The surface that this nanobody covered on its target, a PepSY domain-containing protein from an unclassified Hyphomicrobiales bacterium, was built mainly from beta strands and nearby loops. Leucine, valine and tryptophan lay among arginines and a glutamate, offering both hydrophobic and charged partners. All structures and binding effects described here came from computation, with no experimental measurement.

The target sequence, possibly a single domain of the protein: MQTQCATVFMMCAVSLAGFPDSSIAQQETCLSSNETREAVADKRAISPTAALRAARTSASGETLRARLCVHNGDLIYWVTLLTRSGKVGRVMVNAADGQVLEVR

The starting nanobody: QVQLQESGGGLVQAGGSLRLSCAASGSISRFLYVGWYRQAPGKEREFVAGILRSGSTIYADSVKGRFTISRDNAKNTVYLQMNSLKPEDTAVYYCAVLGAPDDGGNTRYPPEQLYWGQGTQVTVSS

Folding the sequences together gives this model.
Amino acid sequence: MQTQCATVFMMCAVSLAGFPDSSIAQQETCLSSNETREAVADKRAISPTAALRAARTSASGETLRARLCVHNGDLIYWVTLLTRSGKVGRVMVNAADGQVLEVR
Amino acid sequence: QVQLQESGGGLVQAGGSLRLSCAASGSISRFLYVGWYRQAPGKEREFVAGILRSGSTIYADSVKGRFTISRDNAKNTVYLQMNSLKPEDTAVYYCAVLGAPDDGGNTRYPPEQLYWGQGTQVTVSS
């Protein structure tokens, strides 16, 4: 028999069909400094400074760094902050509009 | 992986002074944050003082005015100068660092977390 079985039943898709996309969708890839500058210049993302400011309005502490990443196909910032008790926190900010999405 | 070495602990009389040092295996100036924490017997580890990469400092209320955190990039060391020591300052003191800036963007988001030293004992006698 030819390779039609592989074509018809490749949903066994040992290739990738076995991995739930929702689990892979939790995978985040962060942009380099150059890629972040390009995204901001192209108006695909707000500036890292704006993301830090947005995070400060929703969480107490010192904001240390904003990292632009892809999350579920969307651009977001992870903002690292340091609380008054010396603990490390994270705030997720929508990179398009600066909306705070999650505080961890 | 990050190696931190605290030193300068010991026994001191109330009202005395000690200077703690924290030396890191990597460049201390690359970390986002370096902090001192302490843990007394039977208590939770608590924040004492911290210094940001920018040079800005943060202190717990219980130590403000008595303790000073500073950084010497040439010596790759962060210091905690502790003055007017009280018996309540008796604890194991830990240095901790928050990871260096990462300018890679082709992998999963690296988790930023505190990395801890081994600690140095400070004992303040009355």

Residues are numbered sequentially along each chain, without an antibody numbering scheme. In the starting model, the binder's CDR1 placed Leu32 against target Leu64 and Arg65, and Tyr33 against Leu82. Leu52 of CDR2 met target Glu62, while framework residues Tyr37 and Phe47 covered the target loop around Gly86. From CDR3, Leu98 and Leu114 rested on target Val88, and Asp102 and Glu112 formed salt bridges with target Arg67 and Arg65, respectively. Each design was made from the best sequence so far, called the parent sequence, and compared with it.

The first design, Y109F in CDR3, was expected to leave affinity about the same. Binder Tyr109 had lain against target Cys30, Arg67, Cys69 and Trp78, with a main-chain hydrogen bond to Glu28. Phenylalanine, which lacks only the hydroxyl, merely grazed Arg67. Binder Glu112 gained a salt bridge to that arginine, which may have offset the loss. The parent sequence was retained.

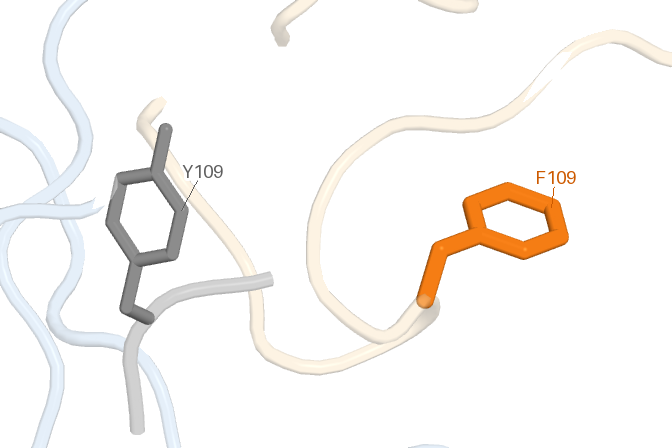
The Y109F site with the old binder laid onto the new pose, the old side chain gray and the new one orange; target residues, blue in close-ups, are too distant to appear. In every panel, a dashed line is a polar contact in that particular model; the text goes by what most predictions agree on, which may be fewer bonds.

E112Y, also in CDR3, was expected to reduce affinity greatly. The glutamate had paired with target Arg65 and rested against Thr80. Tyrosine made only glancing contact with target Thr80, Val88 and Arg90, and the binder shifted. Removing a negative charge from this arginine-rich face was the likely cost, and the change was dropped.

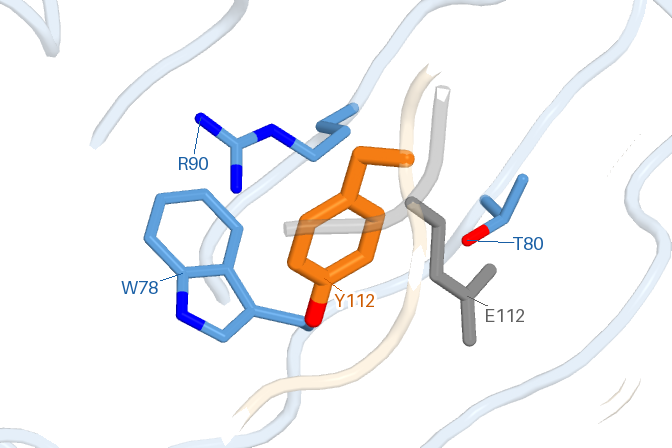
E112Y near target Trp78, Thr80 and Arg90, with the old binder laid onto the new pose.

Together, S56K in CDR2 and P111L in CDR3 were expected to enhance affinity. Neither original residue had held a steady contact. Binder Lys56 now formed a salt bridge with target Glu62, while binder Leu111 settled against target Cys30, Arg67, Trp78 and Arg90 and made a main-chain hydrogen bond with Glu28. Leucine suits a patch built from an aromatic ring, a cysteine and arginine stems, and unlike proline it has a backbone NH to donate. Either change could have supplied the gain, and both entered the parent sequence.

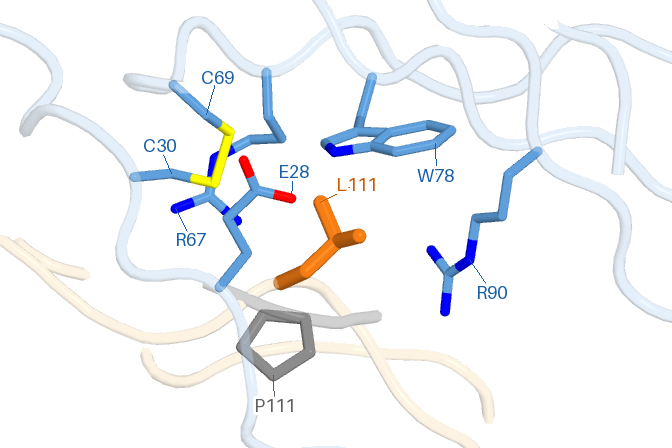
P111L among target Glu28, Cys30, Arg67, Cys69, Trp78 and Arg90, with the old binder laid onto the new pose.

The CDR3 pair L98Y and L111I was expected to make little difference to affinity. Binder Tyr98 traded the leucine's contact with target Val88 for packing against Leu64 and Thr80 and hydrogen bonds to Arg65 and Thr80. Binder Ile111 left the patch around target Trp78 and only brushed Arg65. The binder moved and other contacts rearranged, so gains and losses may have cancelled. Neither change was kept.

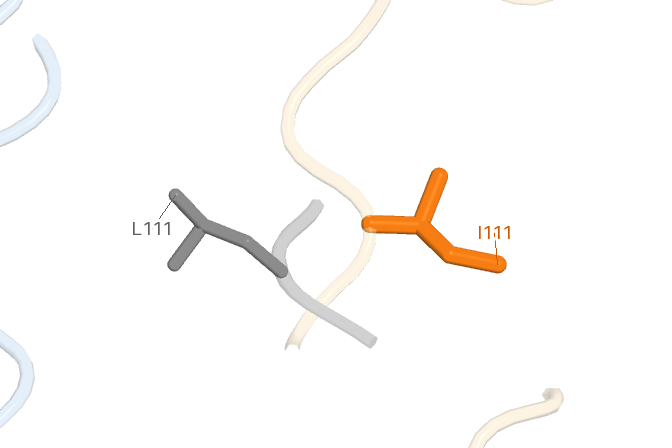
L111I with the old binder laid onto the new pose and no target residue near enough to draw.

With L32I in CDR1, affinity was expected to hold roughly steady. The isoleucine kept contact with target Arg65 but lost Leu64. Elsewhere, the backbone of binder Gly105 gained a hydrogen bond to target Asn34, and binder Glu112 lost a salt bridge it had acquired with target Arg90. Either hydrophobic isomer seemed acceptable here, and leucine stayed.

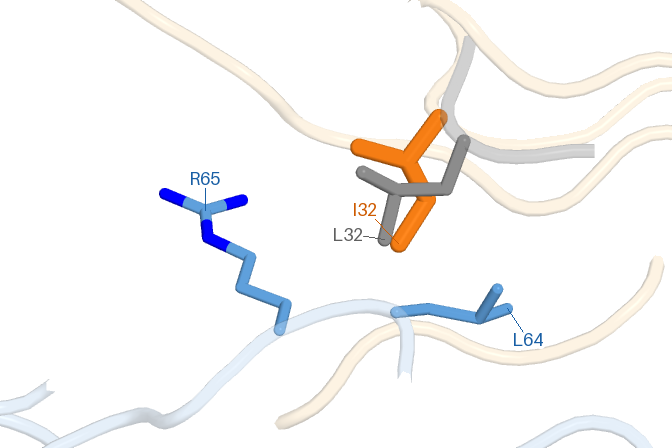
L32I beside target Leu64 and Arg65.

The CDR3 change D103Q was expected to have little effect on affinity. Neither aspartate nor glutamine held a steady contact with the target, which probably explains why the charge mattered so little. The bond from binder Gly105 to target Asn34 appeared again, and the bridge from binder Glu112 to target Arg90 again disappeared. The parent sequence stood.

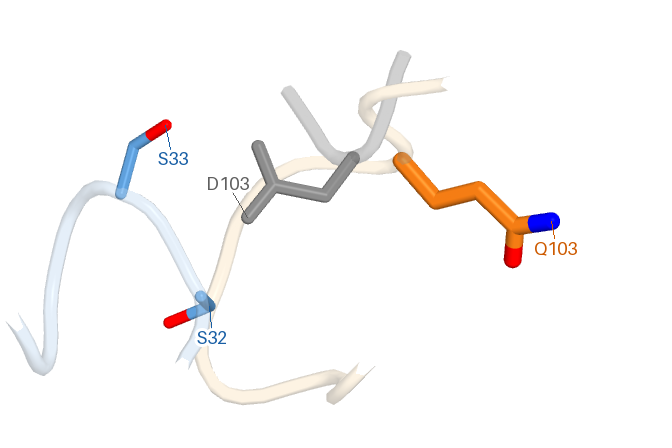
D103Q near target Ser32 and Ser33.

R108S in CDR3 was expected neither to enhance nor to reduce affinity appreciably. In the parent sequence, binder Arg108 stretched along target Thr29, Cys30 and Leu31 and formed a salt bridge with Glu35 on a helix. Serine only skimmed target Gln27 and Glu28, and the binder shifted. The contacts did not explain why so large a loss was tolerated. The change was not carried forward.

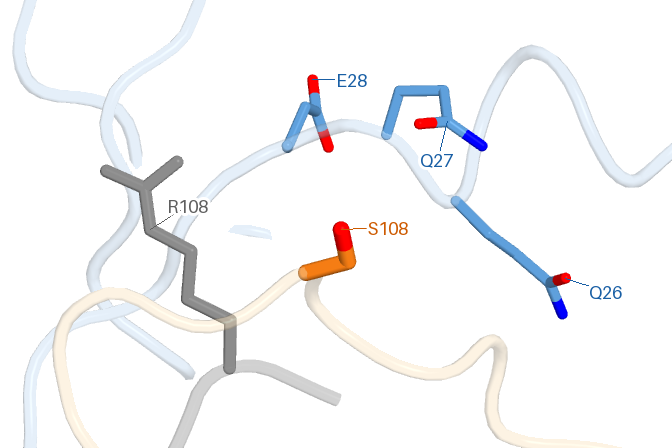
R108S near target Gln26, Gln27 and Glu28, with the old binder laid onto the new pose.

A design combining L52H in CDR2 with R108I was expected to reduce affinity sharply. Binder His52 stayed against target Leu64 and hydrogen-bonded to its backbone, but lost the leucine's contact with Glu62. Binder Ile108 gave up the arginine's contacts and scarcely reached target Arg65. In the altered pose, binder Leu111 also lost target Arg67. Since serine had been tolerated at position 108, losing arginine alone seemed an insufficient explanation, but neither new residue could be singled out. Both were discarded.

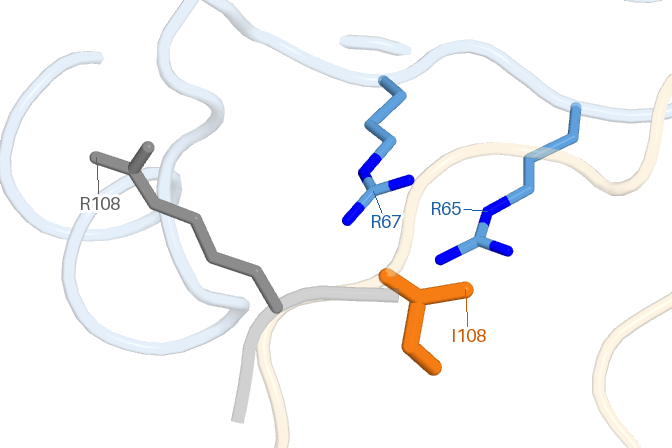
R108I near target Arg65 and Arg67, with the old binder laid onto the new pose.

E112W was expected to reduce affinity. In this parent sequence, binder Glu112 formed salt bridges with target Arg65, Arg67 and Arg90, and its backbone hydrogen-bonded to Arg90. Tryptophan only lay against Arg90, with the binder displaced. An aromatic ring can stack on arginine, but here that apparently could not replace the charge pairing, so glutamate remained.

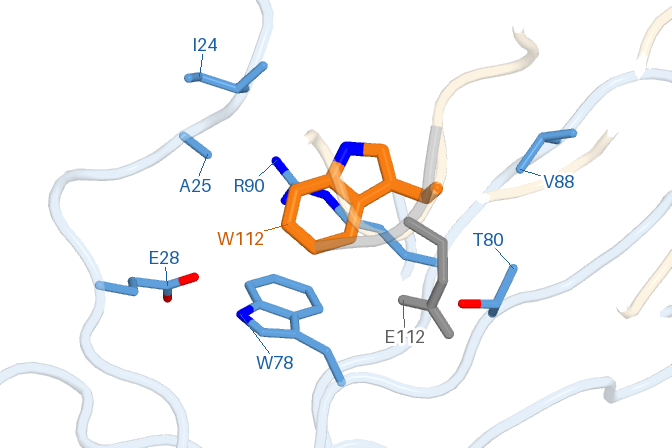
E112W with target residues including Trp78, Thr80, Val88 and Arg90, the old binder laid onto the new pose.

For Y33N in CDR1 with K56R in CDR2, a large reduction in affinity was expected. Binder Arg56 preserved the lysine's packing and salt bridge with target Glu62. Binder Asn33 lost the tyrosine's contact with target Leu82 and hardly met Leu64, and binder Glu112 lost its bridge to target Arg90. Replacing an aromatic cover for a leucine with a small polar group looked the likelier cause, although the changes were not tested separately. Neither was adopted.

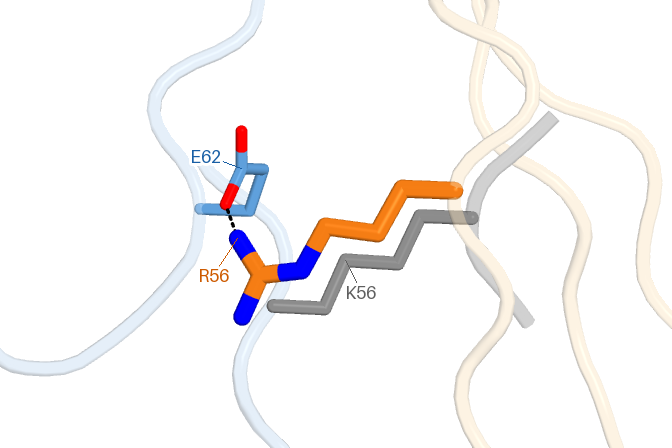
K56R beside target Glu62.

The single change E112S was expected to reduce affinity severely. Serine made none of the glutamate's salt bridges and only grazed target Val88 and Arg90 as the binder moved. A small polar residue had now fared poorly here, as had the aromatic ones, which pointed to lost negative charge more than to excess bulk. The parent sequence was kept.

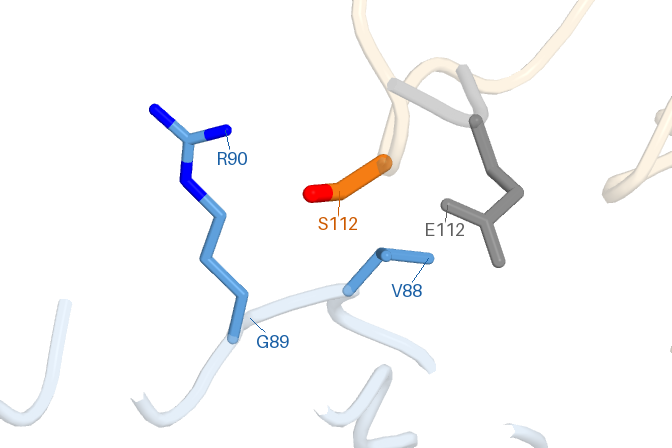
E112S near target Val88, Gly89 and Arg90, with the old binder laid onto the new pose.

Y109T was expected to leave affinity essentially unchanged. Binder Tyr109 had made a main-chain hydrogen bond with target Cys30 and leaned on Arg67, whereas threonine only brushed Glu28. Binder Leu111 also lost Arg67, but binder Asn106 took over the bond to Cys30, and Pro101 reached target Arg65. CDR3 seemed able to compensate for losing this tyrosine, as it had with phenylalanine. The change was set aside.

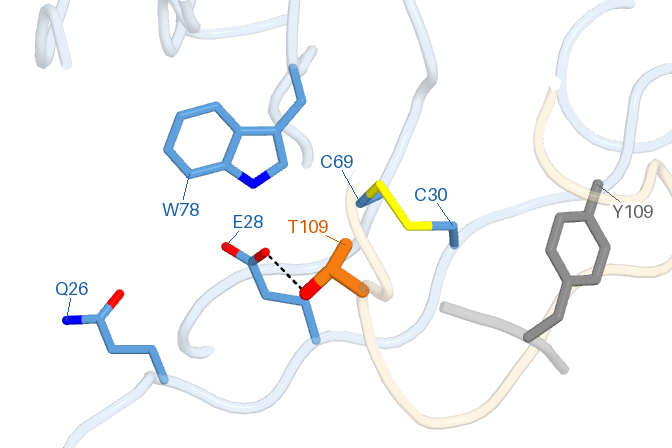
Y109T among target Gln26, Glu28, Cys30, Cys69 and Trp78, with the old binder laid onto the new pose.

In CDR1, F31I was expected to enhance affinity. Neither residue had a steady contact with the target. Elsewhere, the backbone of binder Pro110 gained a hydrogen bond to target Arg67, while binder Lys56 lost its packing against target Glu62 and binder Glu112 its bridge to target Arg90. These differences did not clearly explain the gain, though an indirect effect on loop shape was possible. Ile31 joined the parent sequence.

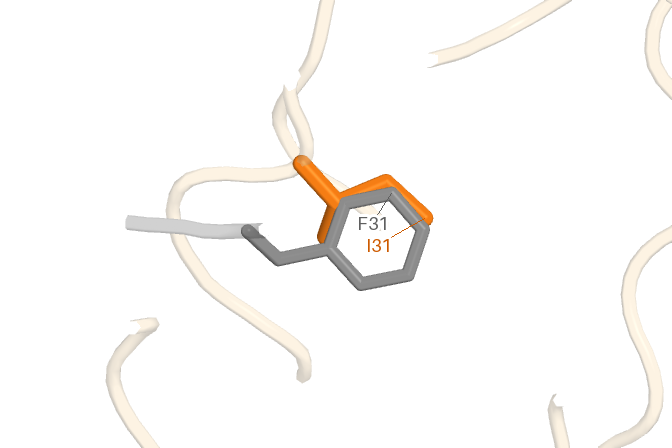
F31I, with no target residue near enough to draw.

The CDR3 changes R108Y and P110S were together expected to reduce affinity. Binder Ser110 kept the backbone hydrogen bond to target Arg67, but Tyr108 exchanged the arginine's contacts for a faint touch on target Gln27 and Glu28. The binder shifted, losing hydrogen bonds from its Gly105 and Asn106 to target Asn34 and from its Tyr109 backbone to target Arg67. The bulky ring, the loss of proline's rigidity, or both may have unsettled the loop. Neither change was retained.

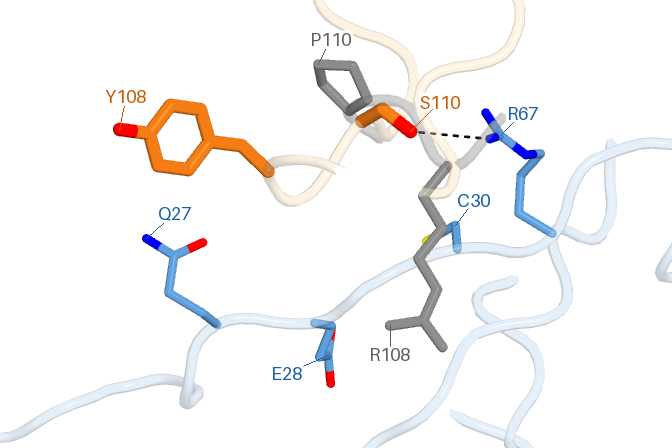
R108Y and P110S near target Gln27, Glu28, Cys30 and Arg67, with the old binder laid onto the new pose.

Pairing L52K with L111H was expected to reduce affinity substantially. Binder Lys52 kept the leucine's contacts and added a salt bridge to target Glu62 and a hydrogen bond to the Thr63 backbone. Binder His111 stayed against target Trp78 and Arg90, hydrogen-bonding to the latter, but lost Cys30 and Arg67. The pose moved, and CDR3 lost hydrogen bonds to target Asn34. Polar groups must shed water to enter an interface, and the new bonds may not have repaid that cost at one or both positions. Both leucines stayed.

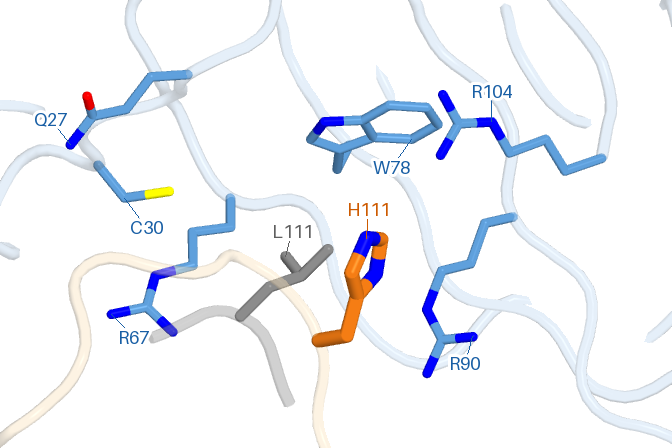
L111H with target residues including Cys30, Arg67, Trp78 and Arg90.

R108Q with L114N, both in CDR3, was expected to reduce affinity greatly. This design could not be placed reliably on the target, so its contacts could not be interpreted. In the parent sequence, binder Arg108 had paired with target Glu35, and binder Leu114 had covered target Val88. Asparagine would be a poor partner for that valine, but its share of the outcome was unknown. The pair was dropped.

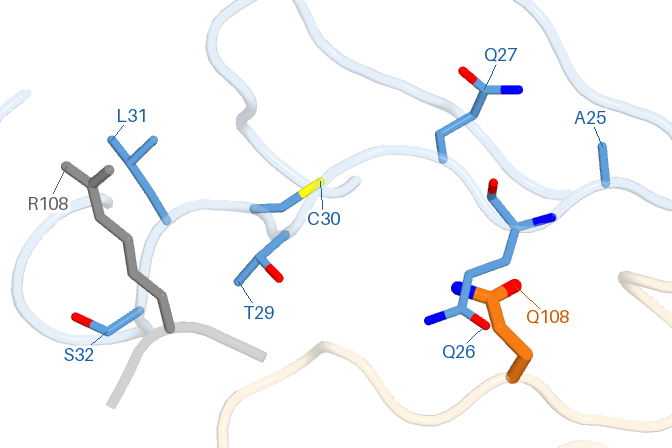
R108Q laid onto the parent's pose, near target residues including Thr29, Cys30, Leu31 and Ser32.

For T107S in CDR3, expected affinity stayed about level. Threonine and serine each made only slight contact with target Ser32, so the methyl group apparently contributed little. A main-chain hydrogen bond between binder Gly105 and target Asn34 was lost without evident cost. The parent sequence was unchanged.

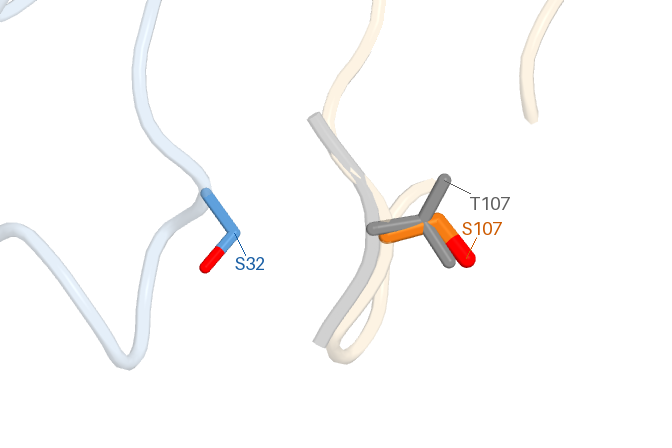
T107S beside target Ser32.

The best design overall carried F31I, S56K and P111L, which together were expected to enhance affinity greatly over the start, and its interface was predicted with confidence. Its sequence was: QVQLQESGGGLVQAGGSLRLSCAASGSISRILYVGWYRQAPGKEREFVAGILRSGKTIYADSVKGRFTISRDNAKNTVYLQMNSLKPEDTAVYYCAVLGAPDDGGNTRYPLEQLYWGQGTQVTVSS

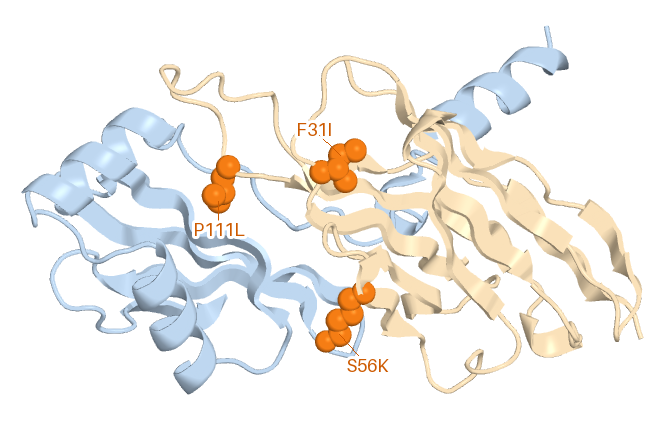
The whole final complex, with the target pale blue, the binder pale orange and the side chains changed by F31I, S56K and P111L as orange spheres.

The predictions favored a binder that matched the target's charges while covering its hydrophobic patches. The clearest preference was for glutamate at binder position 112, facing target Arg65 and Arg67. The best design also placed Leu111 against target Cys30 and Trp78 and a positive Lys56 beside target Glu62, although those benefits were seen only together. Hydrophobic or aromatic binder residues supplied much of the remaining interface: Leu32 and Leu52 on target Leu64, Tyr33 on Leu82, Leu98 and Leu114 on Val88, and the untested Tyr37 and Phe47 on the Gly86 loop. Isoleucine was preferred to phenylalanine at binder position 31 despite making no steady contact.

Binder positions 32, 103, 107 and 109 tolerated the substitutions tried, and position 108 accepted serine, so an extensive set of modelled contacts did not always mark an essential residue. The predictions argued most directly against uncharged replacements for Glu112. Less certainly, because the evidence came from paired changes, they disfavored more polar side chains at binder positions 33, 52, 111 and 114, and altering Arg108 and Pro110 together.